# Designing a nanobody against arsenate reductase

The target is arsenate reductase (glutaredoxin) from Pseudomonadota.

Target sequence: MITYTLYHNPRCSKSRQTLSLLEQHGITPNIVLYLKTPPSPAILASCLTALGLSPRALLRTQEEAYTTLNLASEQCTDAQLLQAMSDNPALIERPIVMKQTADSCQAILGRPPENVLQLLSQ

Starting nanobody, numbered sequentially along the chain: QVQLQESGGGLVEAGGSLRLSCLGSGLIDIVAMYGWFRQAPGKEREFVASINAGGDATNYADSVKGRFTISRDNAKNTVYLQMSSLKPEDTAVYYCAGWIGPNSRVWGQGTQVTVSS

The two are predicted to dock like this:
């Protein structure tokens, strides 16, 4: 039994293209509109665990909040970075696709969108 | 480190119910998904149910669909398995698992569930 979740921004072309690729392969993912319903720090941590990435790898450093909150500072803890992304969801790199099976929990960033095909090949 | 501890197992008559608990401790914020597995004597450990850390995505083995419900209480750092309509073939040691990386899981010690006919 396989479940897919897409953290989606409909105004992002890569997010839309990733959704289209999933649908072309017969997959209807659970859609999370993370800008309207920001993920909690715990949800972000779980996404990063599944991605195998650090919090900094998920930050969009060109966003105003990155500068305003001084997130480049090495003094920011992972917990502070996760909280900042939860409070300012535009900071979150997208799209994130989570794949859950009986014995795996994996994720990938759809940048480029074709990365999602790596999840489909097992 | 992440540690998982199951509880709530026991002896129950067929048709009965039990609720298993899995208490997480340590660096539990890194757990991406929790699952319940079971192992009957002489058989391989098999998947029962899973839930993501957010609680919004669940999966069930076909053999337990409609009878078992997985849930999570984030405030208590506890994952539950509500088992209803129990059958003798549900008899097994039940294990809690947590995903701490793309290919890495931690396991609890297990709790025995015995369903008498």
């Amino acid at each position: 039994m396989i479940t897919y979740t897409l953290y989606h921004n409909p105004r992002c072309s890569k997010s839309r293209q990733t959704l289209s690729l999933l649908e072309q392969h017969g997959i209807t993912p659970n859609i999370v509109l993370y800008l309207k319903t920001p993920p909690s720090p715990a949800i972000l941590a779980s996404c990063l665990t599944a991605l195998g990435l650090s919090p900094r790898a998920l930050l969009r450093t060109q966003e105003e909040a990155y500068t305003t909150l001084n997130l480049a500072s090495e003094q920011c803890t992972d917990a502070q970075l996760l909280q900042a992304m939860s409070d300012n969801p535009a900071l979150i790199e997208r799209p994130i696709v989570m794949k859950q099976t009986a014995d795996s929990c994996q994720a990938i960033l759809g940048r480029p969108p074709e990365n999602v095909l790596q999840l489909l090949s097992q | 480190q992440v540690q998982l501890q199951e509880s709530g197992g026991g002896l129950v008559e067929a048709g009965g119910s039990l609720r298993l608990s899995c208490l997480g401790s340590g660096l539990i914020d890194i757990v991406a998904m929790y699952g319940w597995f079971r192992q009957a004597p002489g058989k391989e450990r098999e998947f029962v149910a899973s839930i993501n850390a957010g609680g919004d995505a669940t999966n069930y083995a076909d053999s337990v669909k409609g009878r078992f419900t997985i849930s999570r209480d984030n405030a208590k750092n506890t994952v539950y398995l509500q088992m209803s309509s129990l059958k003798p073939e549900d008899t097994a040691v039940y294990y809690c698992a947590g995903w701490i990386g793309p290919n890495s899981r931690v396991w609890g010690q297990g709790t025995q569930v015995t369903v008498s006919s």

All structures and outcomes here are computed rather than measured, with each edit's effect inferred from how a model rates the predicted interface.

## The binder's CDR loops

What happens when the binder takes N52L and N59K in CDR2, together with W99L in CDR3? The starting design has no reliable placement on the target, so the old residues have no contacts to describe.

The variant is far more likely to bind, by the model, and becomes the baseline. L52 packs against the target's Q100 and C105, and L99 also meets C105. K59 hydrogen-bonds to the target's T3 and M1 backbone, while resting against M1, Q100, T101 and A102. The leucines plausibly form a nonpolar patch over the target's strands as the long lysine reaches polar partners, though no edit can be credited alone.

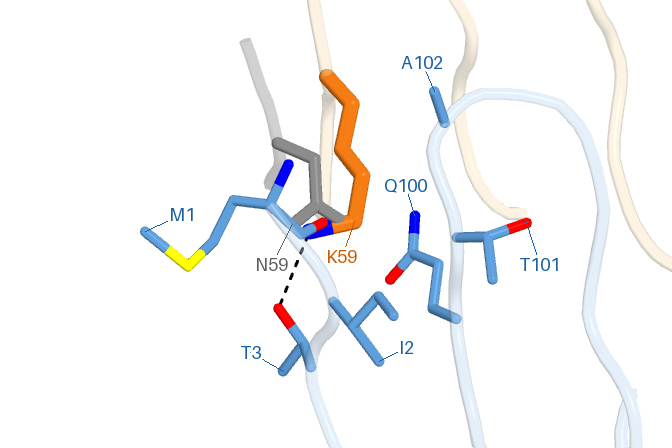
N59K beside target M1, I2, T3, Q100, T101 and A102, with the old side chain gray, the new one orange and target residues blue. Only one of the repeated predictions is pictured each time, with dashes for its possible hydrogen bonds; the text follows the consensus of the predictions, so the two can differ.

How does the baseline respond to D29G in CDR1 and I100Y in CDR3? The binder's D29 grazes the target's A45, and I100 brushes T49 on the same helix.

Predicted affinity falls sharply, and both edits are dropped. The model no longer places the binder with confidence. Glycine may loosen CDR1, or tyrosine may crowd the helix, but such faint original contacts cannot settle the cause.

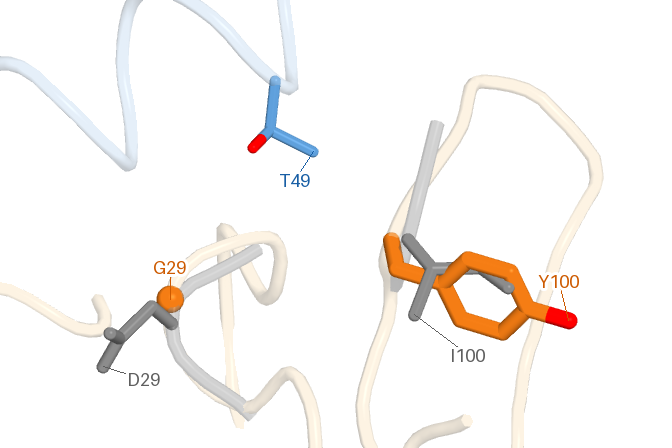
The D29G and I100Y edits, with target T49.

What does a hydroxyl do at CDR2 position 57? The edit is A57S, and the alanine makes only glancing contact with the target's Q100.

This edit is predicted to boost binding and joins the baseline. S57 hydrogen-bonds to Q100 through both backbone and side chain. As the only change, it earns the credit, probably because a small polar group suits the glutamine's amide.

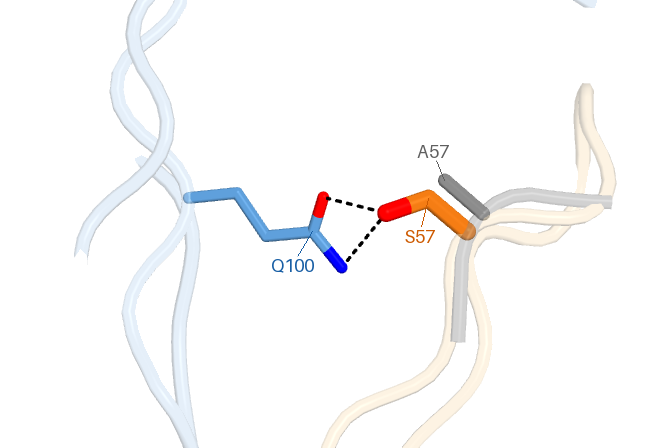
A57S next to target Q100.

What follows from A53L, also in CDR2? The binder's A53 lies just within reach of S46 on the target's helix.

The edit is predicted to be harmless but no help, so A53 stays. The backbone of L53 gains a hydrogen bond to S46, while the binder's G54 loses its own. This looks like an even trade, with the larger side chain adding no packing.

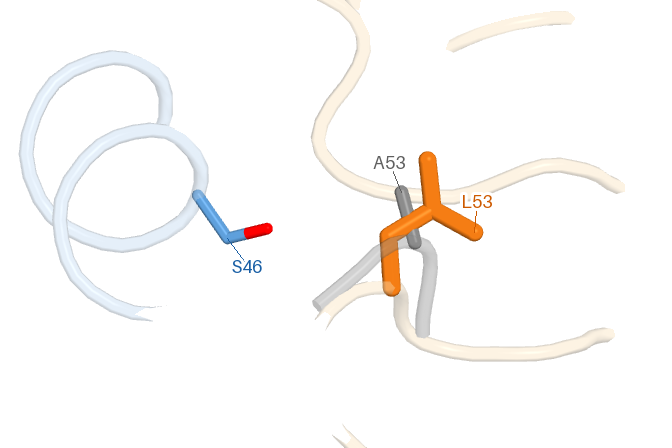
A53L near target S46.

## CDR1 and neighbouring loops along the target's helix

How do I30F in CDR1 and I100V in CDR3 fare together? The binder's I30 hydrogen-bonds through its backbone to the target's T49, which I100 touches lightly.

The pair scores above the baseline and is carried forward. F30 keeps the backbone bond and adds packing against the target's A45, D78 and L82, while V100 still only skims T49. An aromatic ring covering more helical surface is the likelier explanation, although the valine's share is untested.

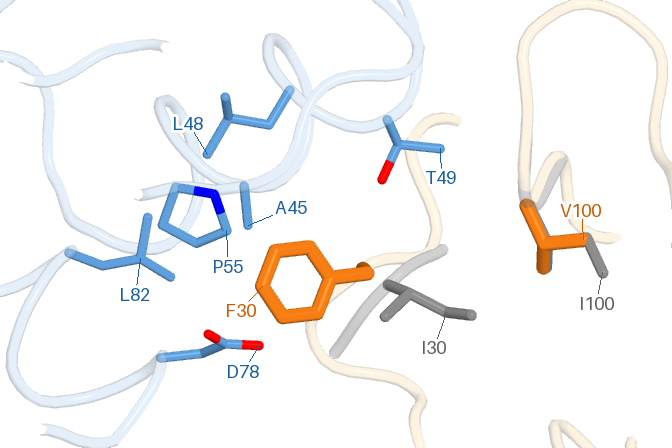
I30F and I100V, with target A45, L48, T49, P55, D78 and L82.

What about glutamates in CDR2 and CDR3, through S50E and G101E? The binder's S50 hydrogen-bonds to the backbone of the target's A102, and G101 lies at the fringe of T49.

The variant is much less likely to bind, by the model, and is set aside. No dependable complex emerges. Glutamate cannot donate a hydrogen bond as serine does, and it may bring negative charge close to the target's D103. Replacing the flexible G101 could also strain CDR3.

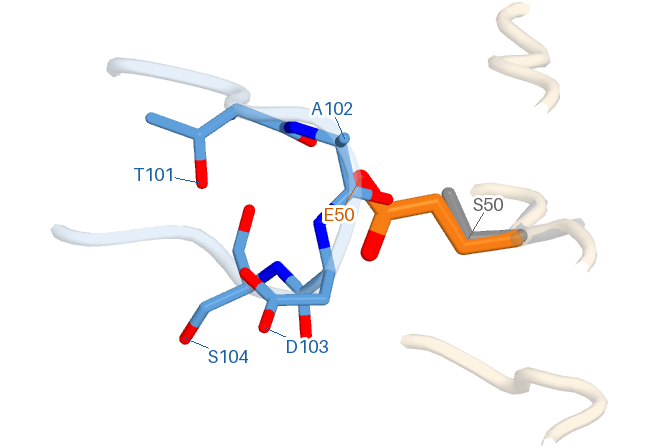
S50E laid onto the earlier design's pose, with target T101, A102, D103 and S104.

What comes of combining F30I, G54M and P102Y, one in each CDR? The binder's F30 lies against the target's A45, D78 and L82 and bonds to T49. The backbone of G54 bonds to the target's S46, and P102 rests on G52.

Predicted affinity drops steeply, so the baseline stands. The binder's position becomes uncertain. Isoleucine at 30 was compatible with a defined complex earlier, so suspicion falls more on the methionine or tyrosine, either of which may fit poorly against the target.

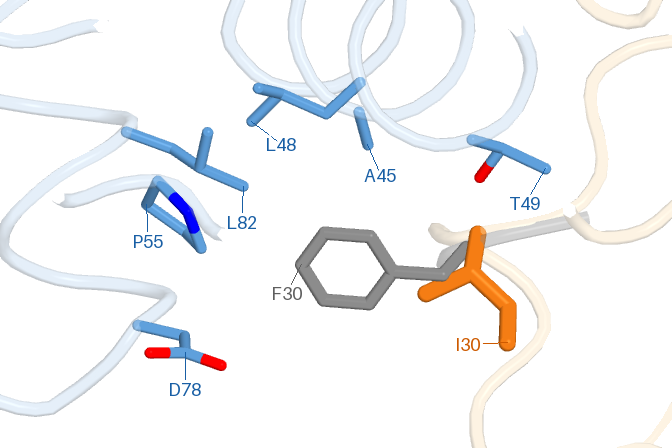
F30I with target A45, L48, T49, P55, D78 and L82.

How does positive charge play out, with D29K and G101R? The binder's D29 and G101 have only marginal contact with the target's A45 and T49, respectively.

These edits are predicted to diminish binding greatly, and neither is kept. K29 and R101 remain just as marginal. The backbone bond to the target's S46 passes from the binder's G54 to A32, and the binder's M33 gains contact with the target's D103. These small shifts do not explain so large a loss.

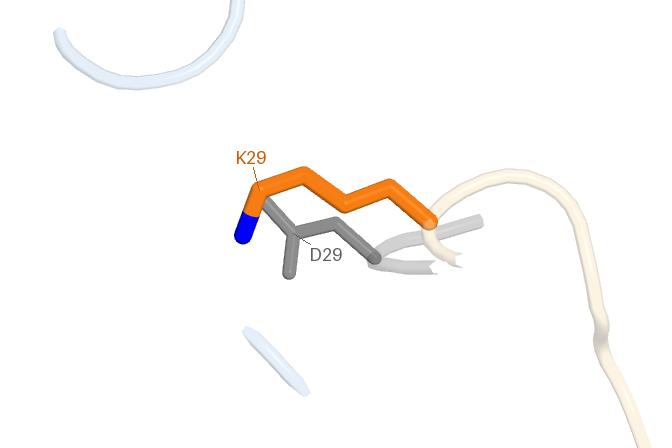
D29K, with no target residue close enough to be drawn.

## CDR2 and the target's strands and loops

Does the methyl group of the binder's T58 matter? T58S removes it from a residue that only brushes the target's Q100.

The variant scores level with the baseline, which keeps T58. S58 has no lasting contact with the target, suggesting that the methyl contributes little to the interface.

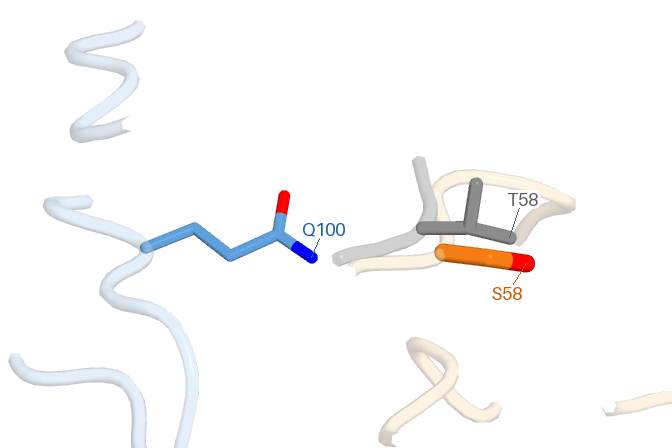
T58S near target Q100.

What if CDR2 takes S50A, T58Y and K59Q at once? The binder's S50 bonds to the target's A102 backbone, and T58 grazes Q100. K59 bonds to the target's M1 backbone and T3, and packs against Q100 and A102.

This round scores far below the baseline and is discarded. A50 scarcely reaches A102, Y58 finds no consistent partner, and Q59 retains only the packing on A102. The bond to the target's S46 again moves from the binder's G54 to A32. Losing the hydrogen bonds from positions 50 and 59 is the probable cause, though their shares cannot be separated.

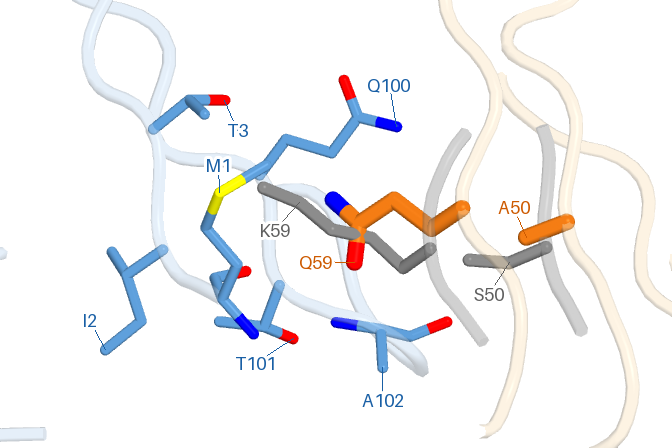
K59Q and S50A, with target M1, I2, T3, Q100, T101 and A102.

Where do K59F and L99A lead? The binder's K59 links the target's M1 and T3 with Q100 and A102, while L99 in CDR3 covers C105.

The pair is predicted to be very harmful and goes no further. The model cannot settle on a complex. Phenylalanine lacks the lysine's hydrogen-bond donor, and alanine is probably too short to cover C105, so either edit could be responsible.

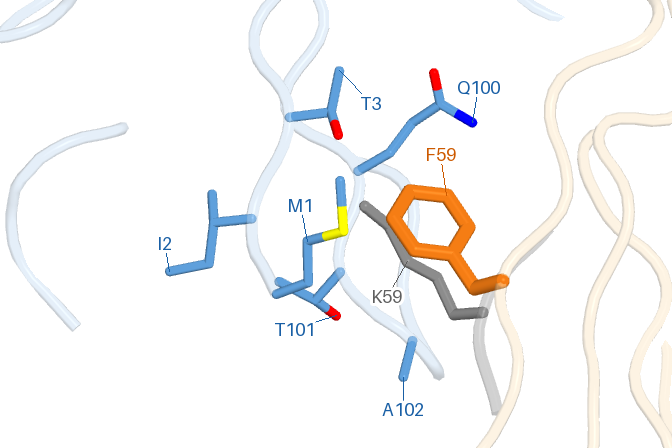
K59F with target M1, I2, T3, Q100, T101 and A102.

What is the effect of the neutral polar residues in L52Q, K59T and P102N? The binder's L52 sits against the target's Q100 and C105, K59 bonds to M1 and T3, and P102 contacts G52.

Predicted affinity falls a long way, and the baseline is unchanged. There is no trustworthy placement to inspect. Threonine probably cannot span the distance lysine does, and glutamine may weaken the nonpolar patch at C105. The asparagine's part is unknown.

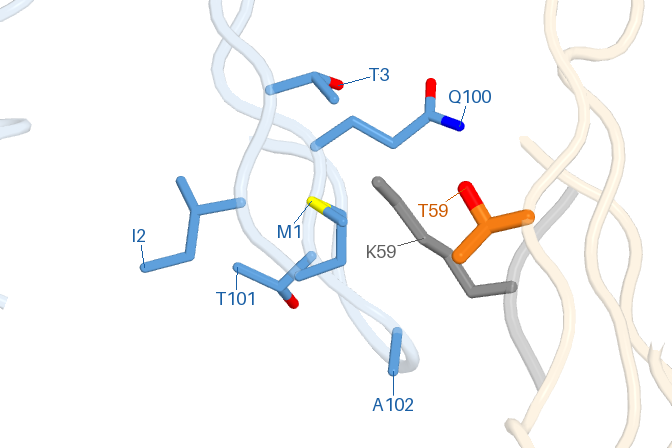
K59T with target M1, I2, T3, Q100, T101 and A102.

How do the longer side chains of S50M, L52K and L99R behave? The binder's S50 bonds to the target's A102 backbone, L52 packs against Q100 and C105, and L99 adjoins C105 too.

By the model, this variant is far less likely to bind, so it is not retained. Its arrangement on the target is unresolved. Burying positive charges where the leucines sat would probably be costly, and methionine gives up the serine's hydroxyl.

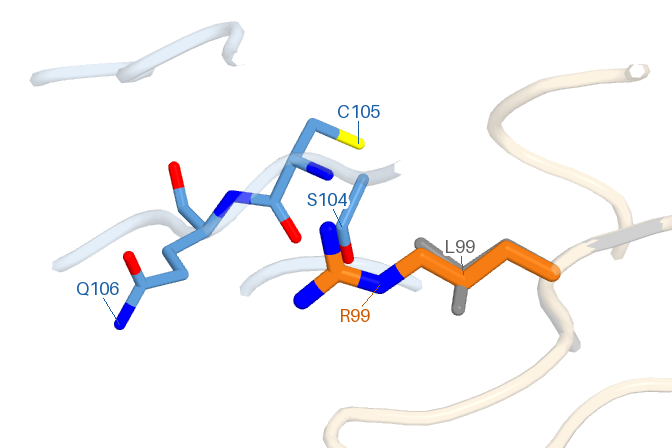
L99R laid onto the earlier design's pose, with target S104, C105 and Q106.

## Around the target's helix

What do G54A in CDR2 and P102R in CDR3 bring? The binder's G54 bonds through its backbone to the target's S46, and P102 leans on G52 just beyond the helix.

The pair is predicted to be helpful and enters the baseline. A54 lightly touches the target's Y7, I43, S46 and C47, without the former hydrogen bond, and R102 packs against both L51 and G52. The binder's L52 gains the target's M98, while F30 loses D78 and L82, and A32 loses its packing on S46. The binder seems to settle a little differently, perhaps because a methyl fills a small gap and arginine reaches further, but neither edit is isolated.

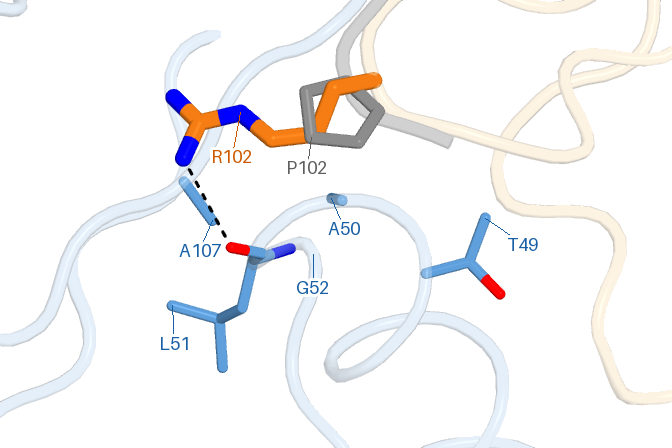
P102R with target T49, A50, L51, G52 and A107.

How does CDR1 respond to F30T and A32P? The binder's F30 packs against the target's A45 and bonds through its backbone to T49, on which A32 also rests.

The variant scores well below the baseline, and both edits are left behind. T30 keeps the backbone bond but loses A45. P32 contacts the target's S46, T49 and A50, while the binder's L52 loses M98. Proline may distort the loop despite its broader contact, or the missing ring may be what counts.

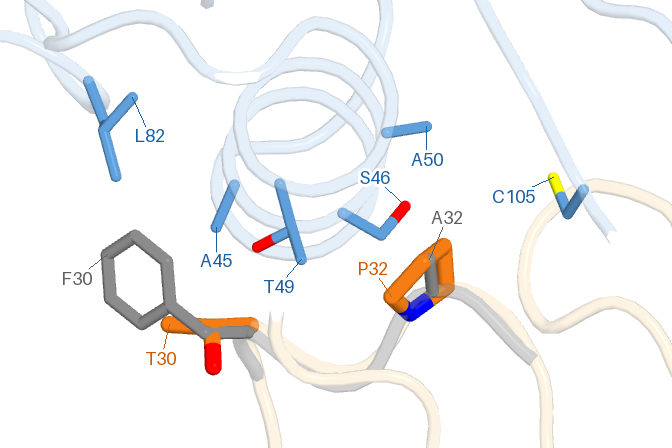
A32P and F30T, with target A45, S46, T49, A50, L82 and C105.

What results from D29Y and F30E in CDR1, with R105V in CDR3? The binder's D29 now packs against the target's A42 and shares a backbone-to-backbone hydrogen bond with S46. F30 contacts A45 and T49, and the binder's R105 bonds to the target's D103 backbone.

The combination is predicted to diminish binding severely and is rejected. The model loses confidence in the complex. Glutamate probably suits the nonpolar A45 poorly, valine cannot reproduce the arginine's side-chain hydrogen bonding, and tyrosine may disturb CDR1.

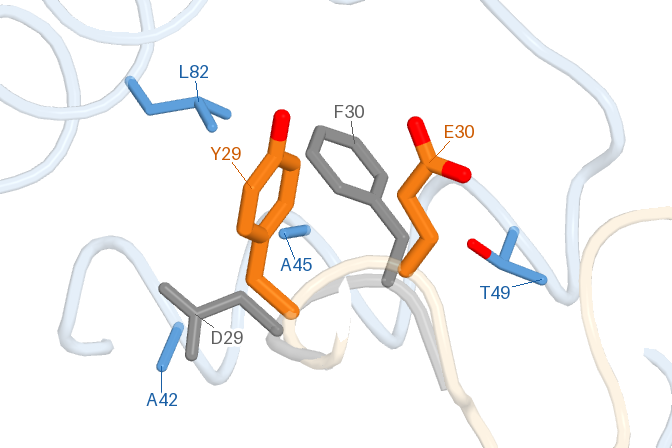
F30E and D29Y laid onto the earlier design's pose, with target A42, A45, T49 and L82.

## The whole interface

The best design overall carries I30F, N52L, G54A, A57S, N59K, W99L, I100V and P102R. It has a confidently modelled interface and is far more likely to bind than the start, by the model.

Final sequence: QVQLQESGGGLVEAGGSLRLSCLGSGLIDFVAMYGWFRQAPGKEREFVASILAAGDSTKYADSVKGRFTISRDNAKNTVYLQMSSLKPEDTAVYYCAGLVGRNSRVWGQGTQVTVSS

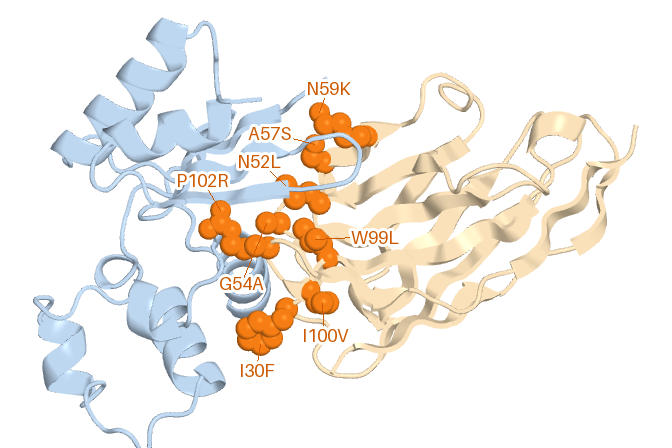
The whole final complex, with the target pale blue, the binder pale orange and side chains that differ from the start as orange spheres.

On the target's strands, the predictions favor nonpolar packing around C105, supplied by the binder's L52, L99 and M33, with L52 also reaching M98. Beside this patch they favor hydrogen-bonding side chains: a serine at binder position 57 for Q100, the one gain traced to a single edit, and a long lysine at 59 for M1 and T3. The target's A102 and D103 take backbone bonds from the binder's S50 and R105, with the framework's F37 and F47 packing alongside.

Along the target's helix, the predictions favor keeping the binder's D29 and A32, with an aromatic residue at 30 against A45. They also favor the pairing of a small alanine at 54 with an arginine at 102, which reaches the target's L51 and G52. Binder positions 53 and 58 tolerate the single edits tried there without predicted gain.

The predictions argue against polar or charged replacements for L52 and L99, giving up the hydrogen bonds of S50 or K59, replacing D29 or F30, and placing long charged side chains at 101. These cautions all come from combined edits, so each is less certain than the outcome of its round.